Biochemist: What are the two sequences?

Structural biologist: The target is a Methanothrix plasmid stabilization system protein, possibly just one domain: MTYTLIILPRAQKYLDELGEDDIKKIGSGIEELKKNPYRSRPLVDIKKLRGFRSPPMYRLRVGRHRLRYFGIGCGIISLRRPKERYT

The starting binder is a nanobody: EVQLQASGGGLVQAGGSLRLSCAASGSTYRINYMAWYRQSPGKERELVAKSRGETRTYADSVKGRFTISNDAAKNTVDLQMNSLKPEDTAVYYCNAFAYRVTSESFRTADVWGQGTQVTVSS

The two are predicted to dock like this:
């Protein structure tokens, strides 16, 4: 099963400000989401977020970045602006 | 794909000024940063200035003399070089890092333009 990638404008603007190493790591993580956006596995740190049901929301962790997304059936991944930890 | 074209080099007297320009073309990629590097004979290529979003970074040797600026309407990044010194003599290269997201893939590109010679005479 293959999932379609949709990145929202706020997440695009966030990516525009990141360093190249972070962008490469986030890109690799997103490519892994297309294989299975639900199951956490080595190097693919996924968590289902509490309090979201229609639709459920998930978070992919990539270093200090957290990408929030939800699946709408099979084939759609919508990304939200990643949460960034303040130092 | 992203292609970069650099221009504006030449010969100038010490204390003079030059403006380099780098134009990006032909791509659905989003530019993350654009940068200028330089390479003098017998030395390794070094970063001169980088522009990412609103952040500007300069090598210590050029701070206060060089200014990097973007023109989104022309899709260019320029390097204004003032108070030039003979040690600024080098081939200058523009560089960009870009990414593209489609429904099918997330891709990145690290792209280099042709060099342009800057020569500063005493």
């Amino acid at each position: 099963m293959t999932y379609t990638l949709i990145i929202l404008p706020r997440a695009q603007k966030y990516l525009d400000e990141l360093g190249e190493d972070d962008i490469k790591k986030i890109g690799s993580g997103i490519e892994e989401l297309k294989k299975n956006p639900y199951r956490s596995r080595p190097l693919v740190d996924i968590k289902k977020l509490r309090g979201f049901r229609s639709p459920p929301m998930y978070r992919l962790r990539v270093g200090r970045h957290r990408l929030r997304y939800f699946g709408i059936g099979c084939g759609i991944i919508s990304l939200r602006r990643p949460k960034e930890r303040y130092t | 794909e992203v292609q970069l074209q650099a221009s504006g080099g030449g010969l100038v007297q010490a204390g003079g000024s030059l403006r380099l320009s780098c134009a990006a073309s032909g791509s659905t990629y989003r530019i993350n940063y654009m940068a200028w590097y330089r390479q003098s004979p017998g030395k390794e290529r070094e970063l001169v200035a980088k522009s990412r979003g609103e952040t500007r970074t300069y090598a210590d040797s050029v701070k206060g003399r060089f200014t990097i600026s973007n023109d989104a309407a022309k899709n260019t990044v320029d390097l204004q070089m003032n108070s030039l010194k003979p040690e600024d003599t080098a081939v200058y290269y523009c560089n960009a890092f870009a990414y593209r997201v489609t429904s099918e893939s997330f891709r990145t590109a690290d792209v280099w333009g042709q060099g342009t010679q800057v020569t500063v005479s005493s």

Biochemist: Where do they meet?

Structural biologist: Mainly along the target's helical stretches between Gln12 and Lys34, including loop residues Leu18 and Gly19, and at a strand carrying Thr4, Leu5 and Ile7. Numbering is sequential along each chain, with no antibody scheme. All structures and effects here are computed predictions and may not reflect real binding.

Biochemist: The first round makes p.Tyr99Phe and p.Phe106Trp in the binder's CDR3. Tyr99 hydrogen-bonds to the target's Gln12 backbone and Asp16 and rests against Leu15 and Ile23. Phe106 contacts Ile7, Leu15, Ile23, Gly27, Ile30 and Glu31. How would you describe the impact on binding?

Structural biologist: Strongly negative, by prediction, with no reliable pose. Losing the hydroxyl or crowding the helix with tryptophan could each be responsible. The starting design remains our template, the best so far.

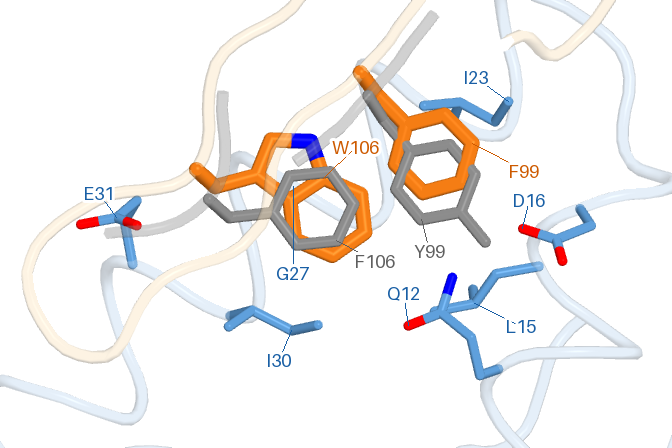
Substitutions p.Tyr99Phe and p.Phe106Trp near the target's Asp16 and Ile23, with old side chains gray, new ones orange and target residues blue. Throughout, dashed lines are the polar contacts of just the one model drawn; a bond that most other predictions lack is treated as absent in the text.

Biochemist: Phe97, in CDR3, lies against the target's Glu20, Ile23 and Lys24. With p.Phe97Trp, would binding get stronger?

Structural biologist: Yes, it is predicted to. Tryptophan keeps the same partners, and its broader ring probably covers Ile23 and the aliphatic stems of the charged residues better. Nearby hydrogen bonds rearrange, with binder Tyr99 now reaching Gln12's side chain. Trp97 joins the template.

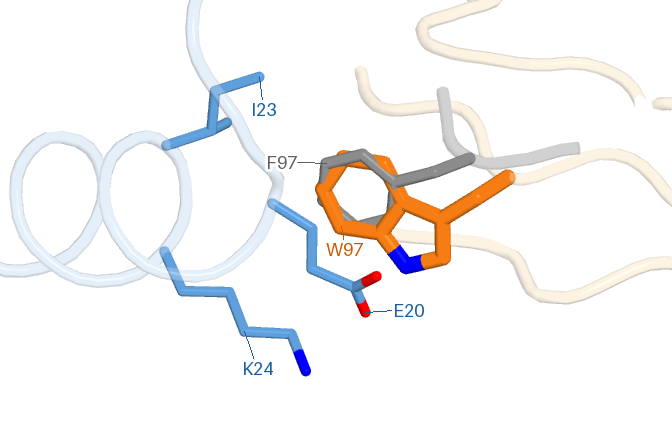
Substitution p.Phe97Trp beside the target's Glu20, Ile23 and Lys24.

Biochemist: Gly53, in CDR2, has no steady contact, and Ser103, in CDR3, now bonds through its backbone to the target's Lys34. How do p.Gly53Arg and p.Ser103Glu affect the favourability of binding?

Structural biologist: The computed favourability goes up, and both are kept. Arg53 lies against the target's Glu17, and Glu103 against Thr4. Binder Arg52 gains hydrogen bonds to the Glu17 and Leu18 backbone, and binder Tyr33 gains one to Glu20. A positive charge should suit this acidic patch, though this round cannot divide the credit.

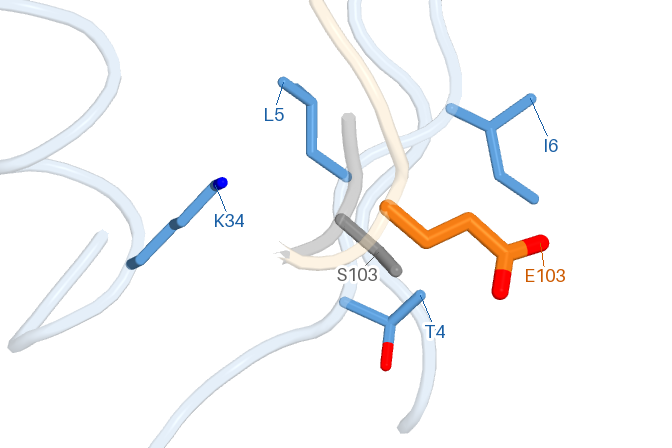
Substitution p.Ser103Glu near the target's Thr4, Leu5 and Lys34.

Biochemist: Tyr99 bonds to the target's Gln12 and Asp16 while covering Leu15 and Ile23. Is p.Tyr99Ile worth pursuing?

Structural biologist: No, predicted binding is far worse, with no trustworthy placement. Isoleucine is hydrophobic, but it presumably falls short of the ring's reach, and its side chain cannot hydrogen-bond.

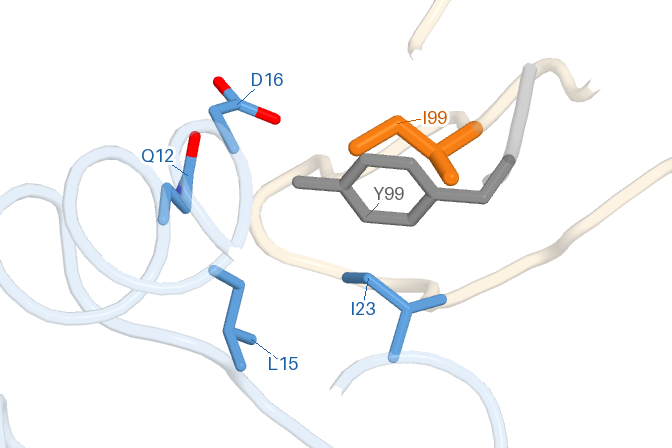
Substitution p.Tyr99Ile near the target's Gln12, Leu15, Asp16 and Ile23.

Biochemist: Arg53 leans on the target's Glu17. What impact does p.Arg53Lys have?

Structural biologist: Negligible, most likely. Lysine keeps that contact and forms a salt bridge with Glu17, yet predicted binding hardly moves. Either long, positive side chain seems to serve, and Arg53 stays.

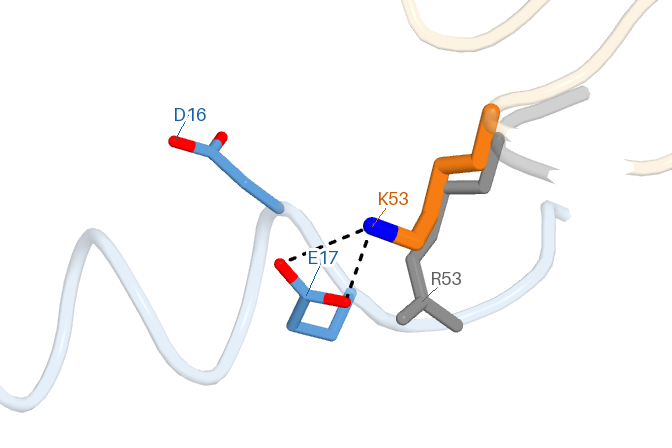
Substitution p.Arg53Lys beside the target's Asp16 and Glu17.

Biochemist: Asn32, in CDR1, hydrogen-bonds to the target's Leu18 backbone, and Tyr99 spans Gln12, Leu15, Asp16 and Ile23. Would p.Asn32Tyr with p.Tyr99Gly strengthen binding?

Structural biologist: No, it is expected to weaken sharply, and the pose becomes uncertain. Glycine removes the whole side chain at 99, while tyrosine may be too bulky at 32. Either could suffice.

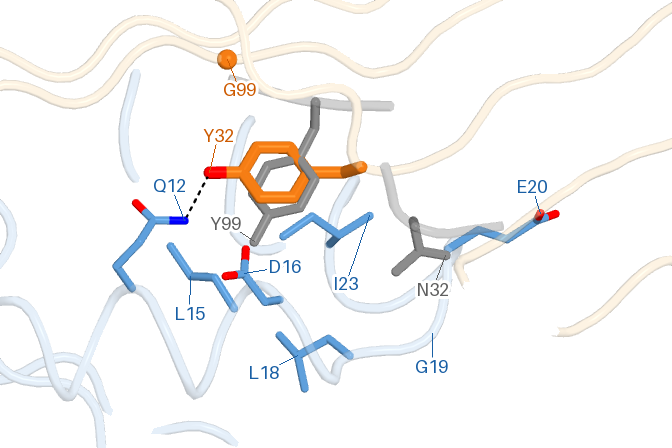
Substitutions p.Asn32Tyr and p.Tyr99Gly near the target's Asp16, Leu18 and Ile23.

Biochemist: Tyr33, in CDR1, touches and hydrogen-bonds to the target's Glu20, and Glu103 touches Thr4. What do p.Tyr33Leu and p.Glu103Lys do to favourability?

Structural biologist: It falls steeply in the prediction, leaving no dependable complex. Leucine cannot offer Glu20 a hydrogen bond, and lysine reverses the charge at 103, but their effects cannot be separated.

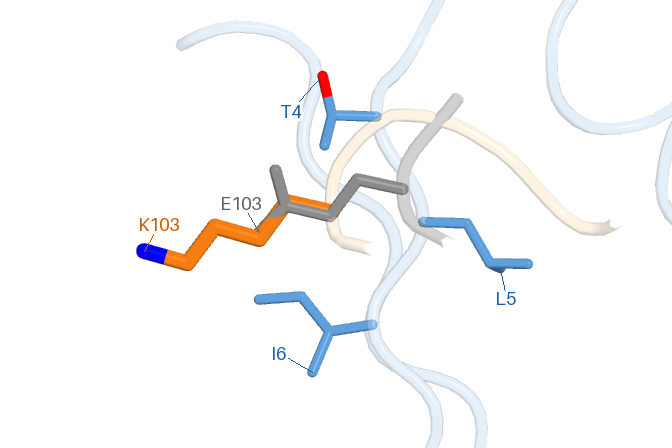
Substitution p.Glu103Lys beside the target's Thr4, Leu5 and Ile6.

Biochemist: Is p.Glu103Ser alone worth pursuing, given Glu103's contact with the target's Thr4?

Structural biologist: Not for binding, which is predicted to be about unchanged, so the template stands. Serine trades that contact for a backbone hydrogen bond to Lys34. This suggests Arg53 supplied the gain in round three.

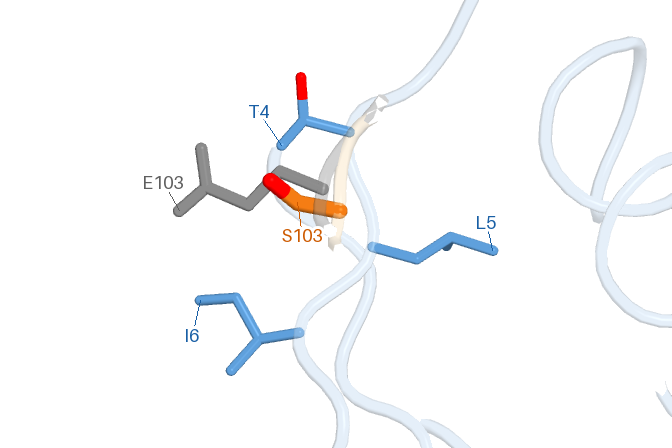
Substitution p.Glu103Ser beside the target's Thr4, Leu5 and Ile6.

Biochemist: In CDR1, Arg30 touches the target's Gln12 and forms a salt bridge with Asp16, while Asn32 bonds to the Leu18 backbone. How would you rate p.Arg30Asn with p.Asn32His?

Structural biologist: Very negative, most likely, as no convincing pose is predicted. Asparagine cannot make the salt bridge, and histidine may fit poorly against the target's loop. Neither is tested alone.

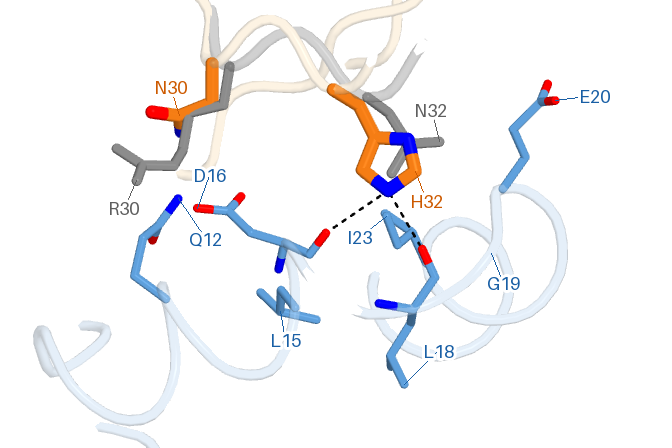
Substitutions p.Arg30Asn and p.Asn32His near the target's Gln12, Asp16 and Leu18.

Biochemist: Tyr99 has polar partners in the target's Gln12 and Asp16, and nonpolar ones in Leu15 and Ile23. Would p.Tyr99Gln tighten binding?

Structural biologist: No, modelled binding is much weaker, without a settled pose. Glutamine can hydrogen-bond but has no ring. Taken with isoleucine, this suggests the position needs tyrosine's combination of flat packing surface and polar tip.

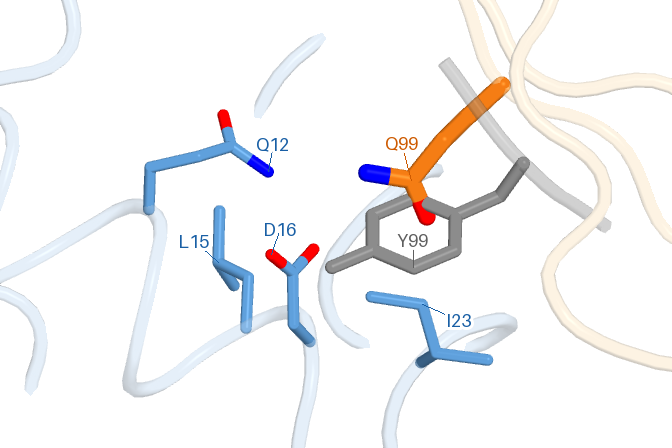
Substitution p.Tyr99Gln near the target's Gln12, Leu15, Asp16 and Ile23.

Biochemist: Glu103 touches the target's Thr4, and Ser105, also in CDR3, only grazes Glu31 and Lys34. How does favourability respond to p.Glu103Ser with p.Ser105Gly?

Structural biologist: It is predicted to rise, and this becomes the template. Ser103 makes a backbone-to-backbone hydrogen bond with the target's Leu5, and binder Val101 gains contact with Ile30. Since p.Glu103Ser alone is neutral, Gly105 probably matters. It merely brushes the target, so its flexibility may help the loop settle against the strand.

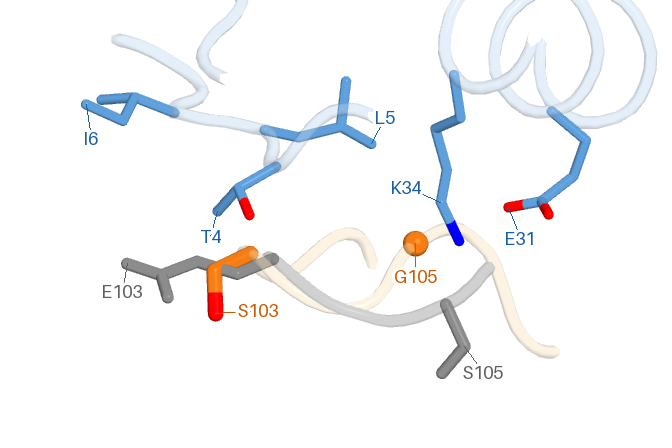
Substitutions p.Glu103Ser and p.Ser105Gly near the target's Leu5, Glu31 and Lys34.

Biochemist: Trp97 covers the target's Glu20, Ile23 and Lys24. Is p.Trp97Phe worth pursuing on this template?

Structural biologist: No, it is predicted to bind worse. Phenylalanine keeps those partners, but contacts shift elsewhere, and binder Val101 loses Ile30. As in round two, the larger ring appears to fill this surface better.

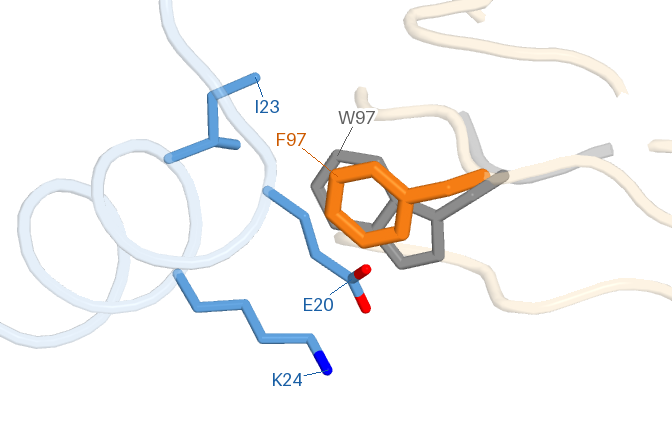
Substitution p.Trp97Phe beside the target's Glu20, Ile23 and Lys24.

Biochemist: Tyr99 still meets the target's Gln12, Leu15, Asp16 and Ile23, while Gly105 skims Leu5, Glu31 and Lys34. What is the impact of p.Tyr99Ile with p.Gly105Ser?

Structural biologist: Heavily negative in the model, which cannot place the binder reliably. Isoleucine alone has that effect in round four, and earlier templates accommodate Ser105, so losing tyrosine is the likely main cause.

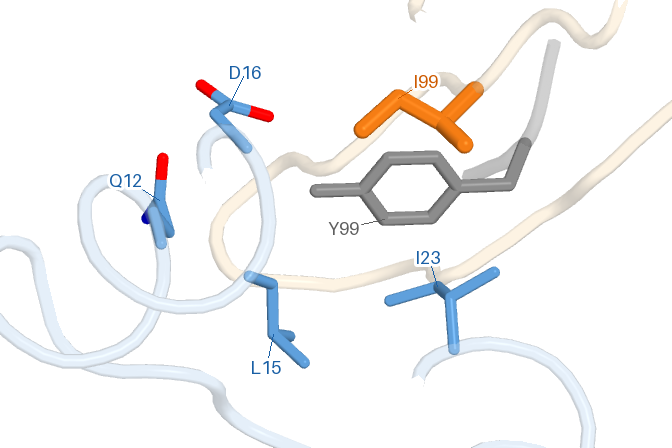
Substitution p.Tyr99Ile facing the target's Gln12, Leu15, Asp16 and Ile23.

Biochemist: Ser103 pairs with the backbone of the target's Leu5. Would p.Ser103Asn make binding stronger?

Structural biologist: No, it is expected to stay about the same, so Ser103 remains. Asparagine keeps the pairing and adds a contact with Thr4. A bond between backbones plausibly depends little on the side chain.

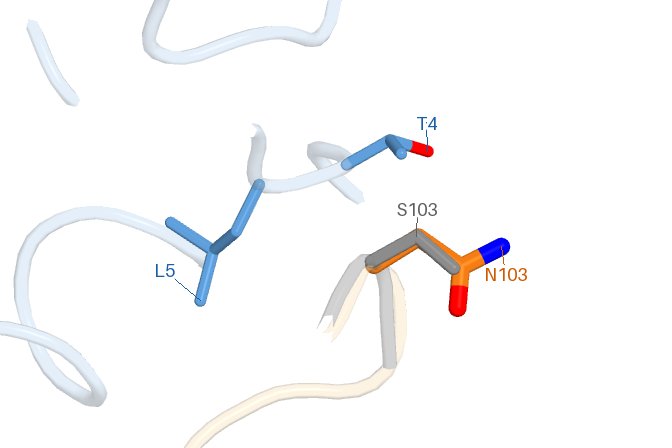
Substitution p.Ser103Asn beside the target's Thr4 and Leu5.

Biochemist: Asn32 bonds to the target's Leu18 backbone, and Gly105 has only glancing contacts. How is favourability affected by p.Asn32Tyr with p.Gly105Ser?

Structural biologist: Predicted favourability drops greatly, and no credible pose emerges. Because Ser105 is tolerated earlier, I suspect Tyr32, whose ring may not fit where the small amide meets the loop.

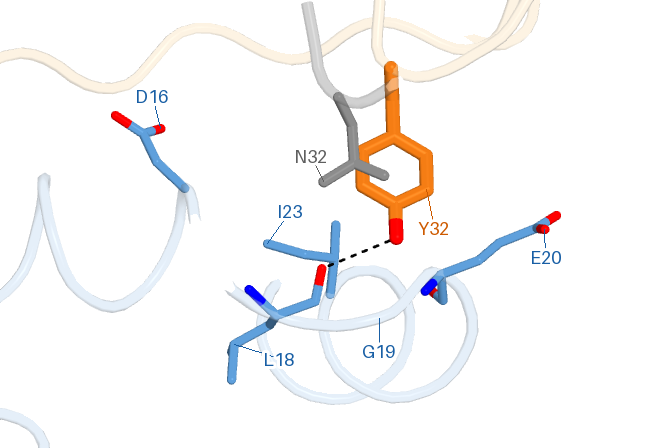
Substitution p.Asn32Tyr near the target's Leu18, Gly19 and Glu20.

Biochemist: Ser103 pairs with the target's Leu5, and Phe106 now lies on Ile23, Lys24, Gly27 and Glu31, with a backbone bond to Glu31. Is p.Ser103Gly with p.Phe106Leu worth pursuing?

Structural biologist: No, computed binding is worse. Gly103 keeps the pairing, but Leu106 retains only Ile23 and Gly27, and binder Val101 loses Ile30. Leucine probably covers too little of the helix, although glycine could also loosen the loop.

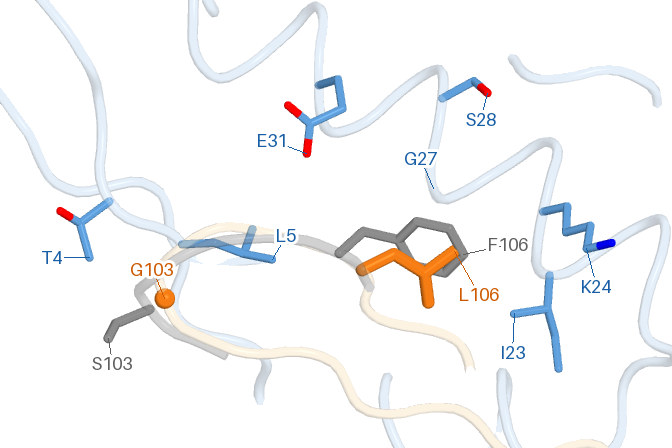
Substitutions p.Ser103Gly and p.Phe106Leu near the target's Leu5, Ile23, Gly27 and Glu31.

Biochemist: Which design comes out best?

Structural biologist: The template from round eleven, carrying p.Gly53Arg, p.Phe97Trp and p.Ser105Gly. It has a confidently modelled interface and is predicted to bind far better than the start: EVQLQASGGGLVQAGGSLRLSCAASGSTYRINYMAWYRQSPGKERELVAKSRRETRTYADSVKGRFTISNDAAKNTVDLQMNSLKPEDTAVYYCNAWAYRVTSEGFRTADVWGQGTQVTVSS

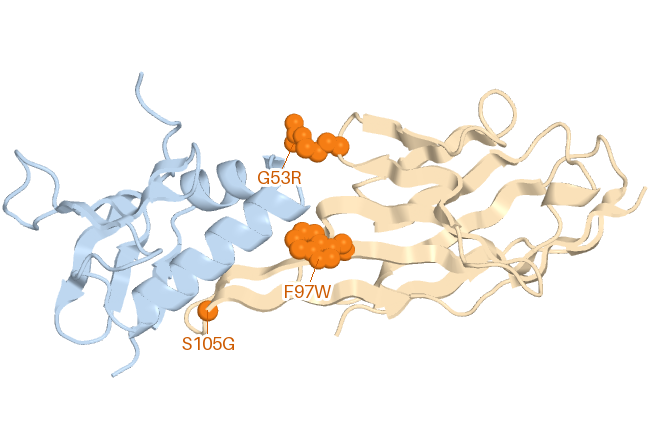
The final complex, with the target pale blue, the binder pale orange and side chains that differ from the start as orange spheres.

Biochemist: So what does this target want from a binder?

Structural biologist: The predictions favor three aromatic residues around the target's Ile23: tryptophan at binder position 97, phenylalanine at 106, and tyrosine at 99, which also bonds to Gln12 and Asp16. They favor arginine or lysine at 53 facing Glu17, and glycine at 105. Position 103 accepts serine, asparagine or glutamate, and Val101 supplies nonpolar contact with the target's Ile7 and Ile30.

Binder Arg30, Asn32 and Tyr33 look worth keeping for their polar bonds to Asp16, Leu18 and Glu20, though each is changed only in paired substitutions. The predictions argue against shrinking the ring at 97, probably against bulk at 32 or leucine at 106, and most consistently against replacing Tyr99.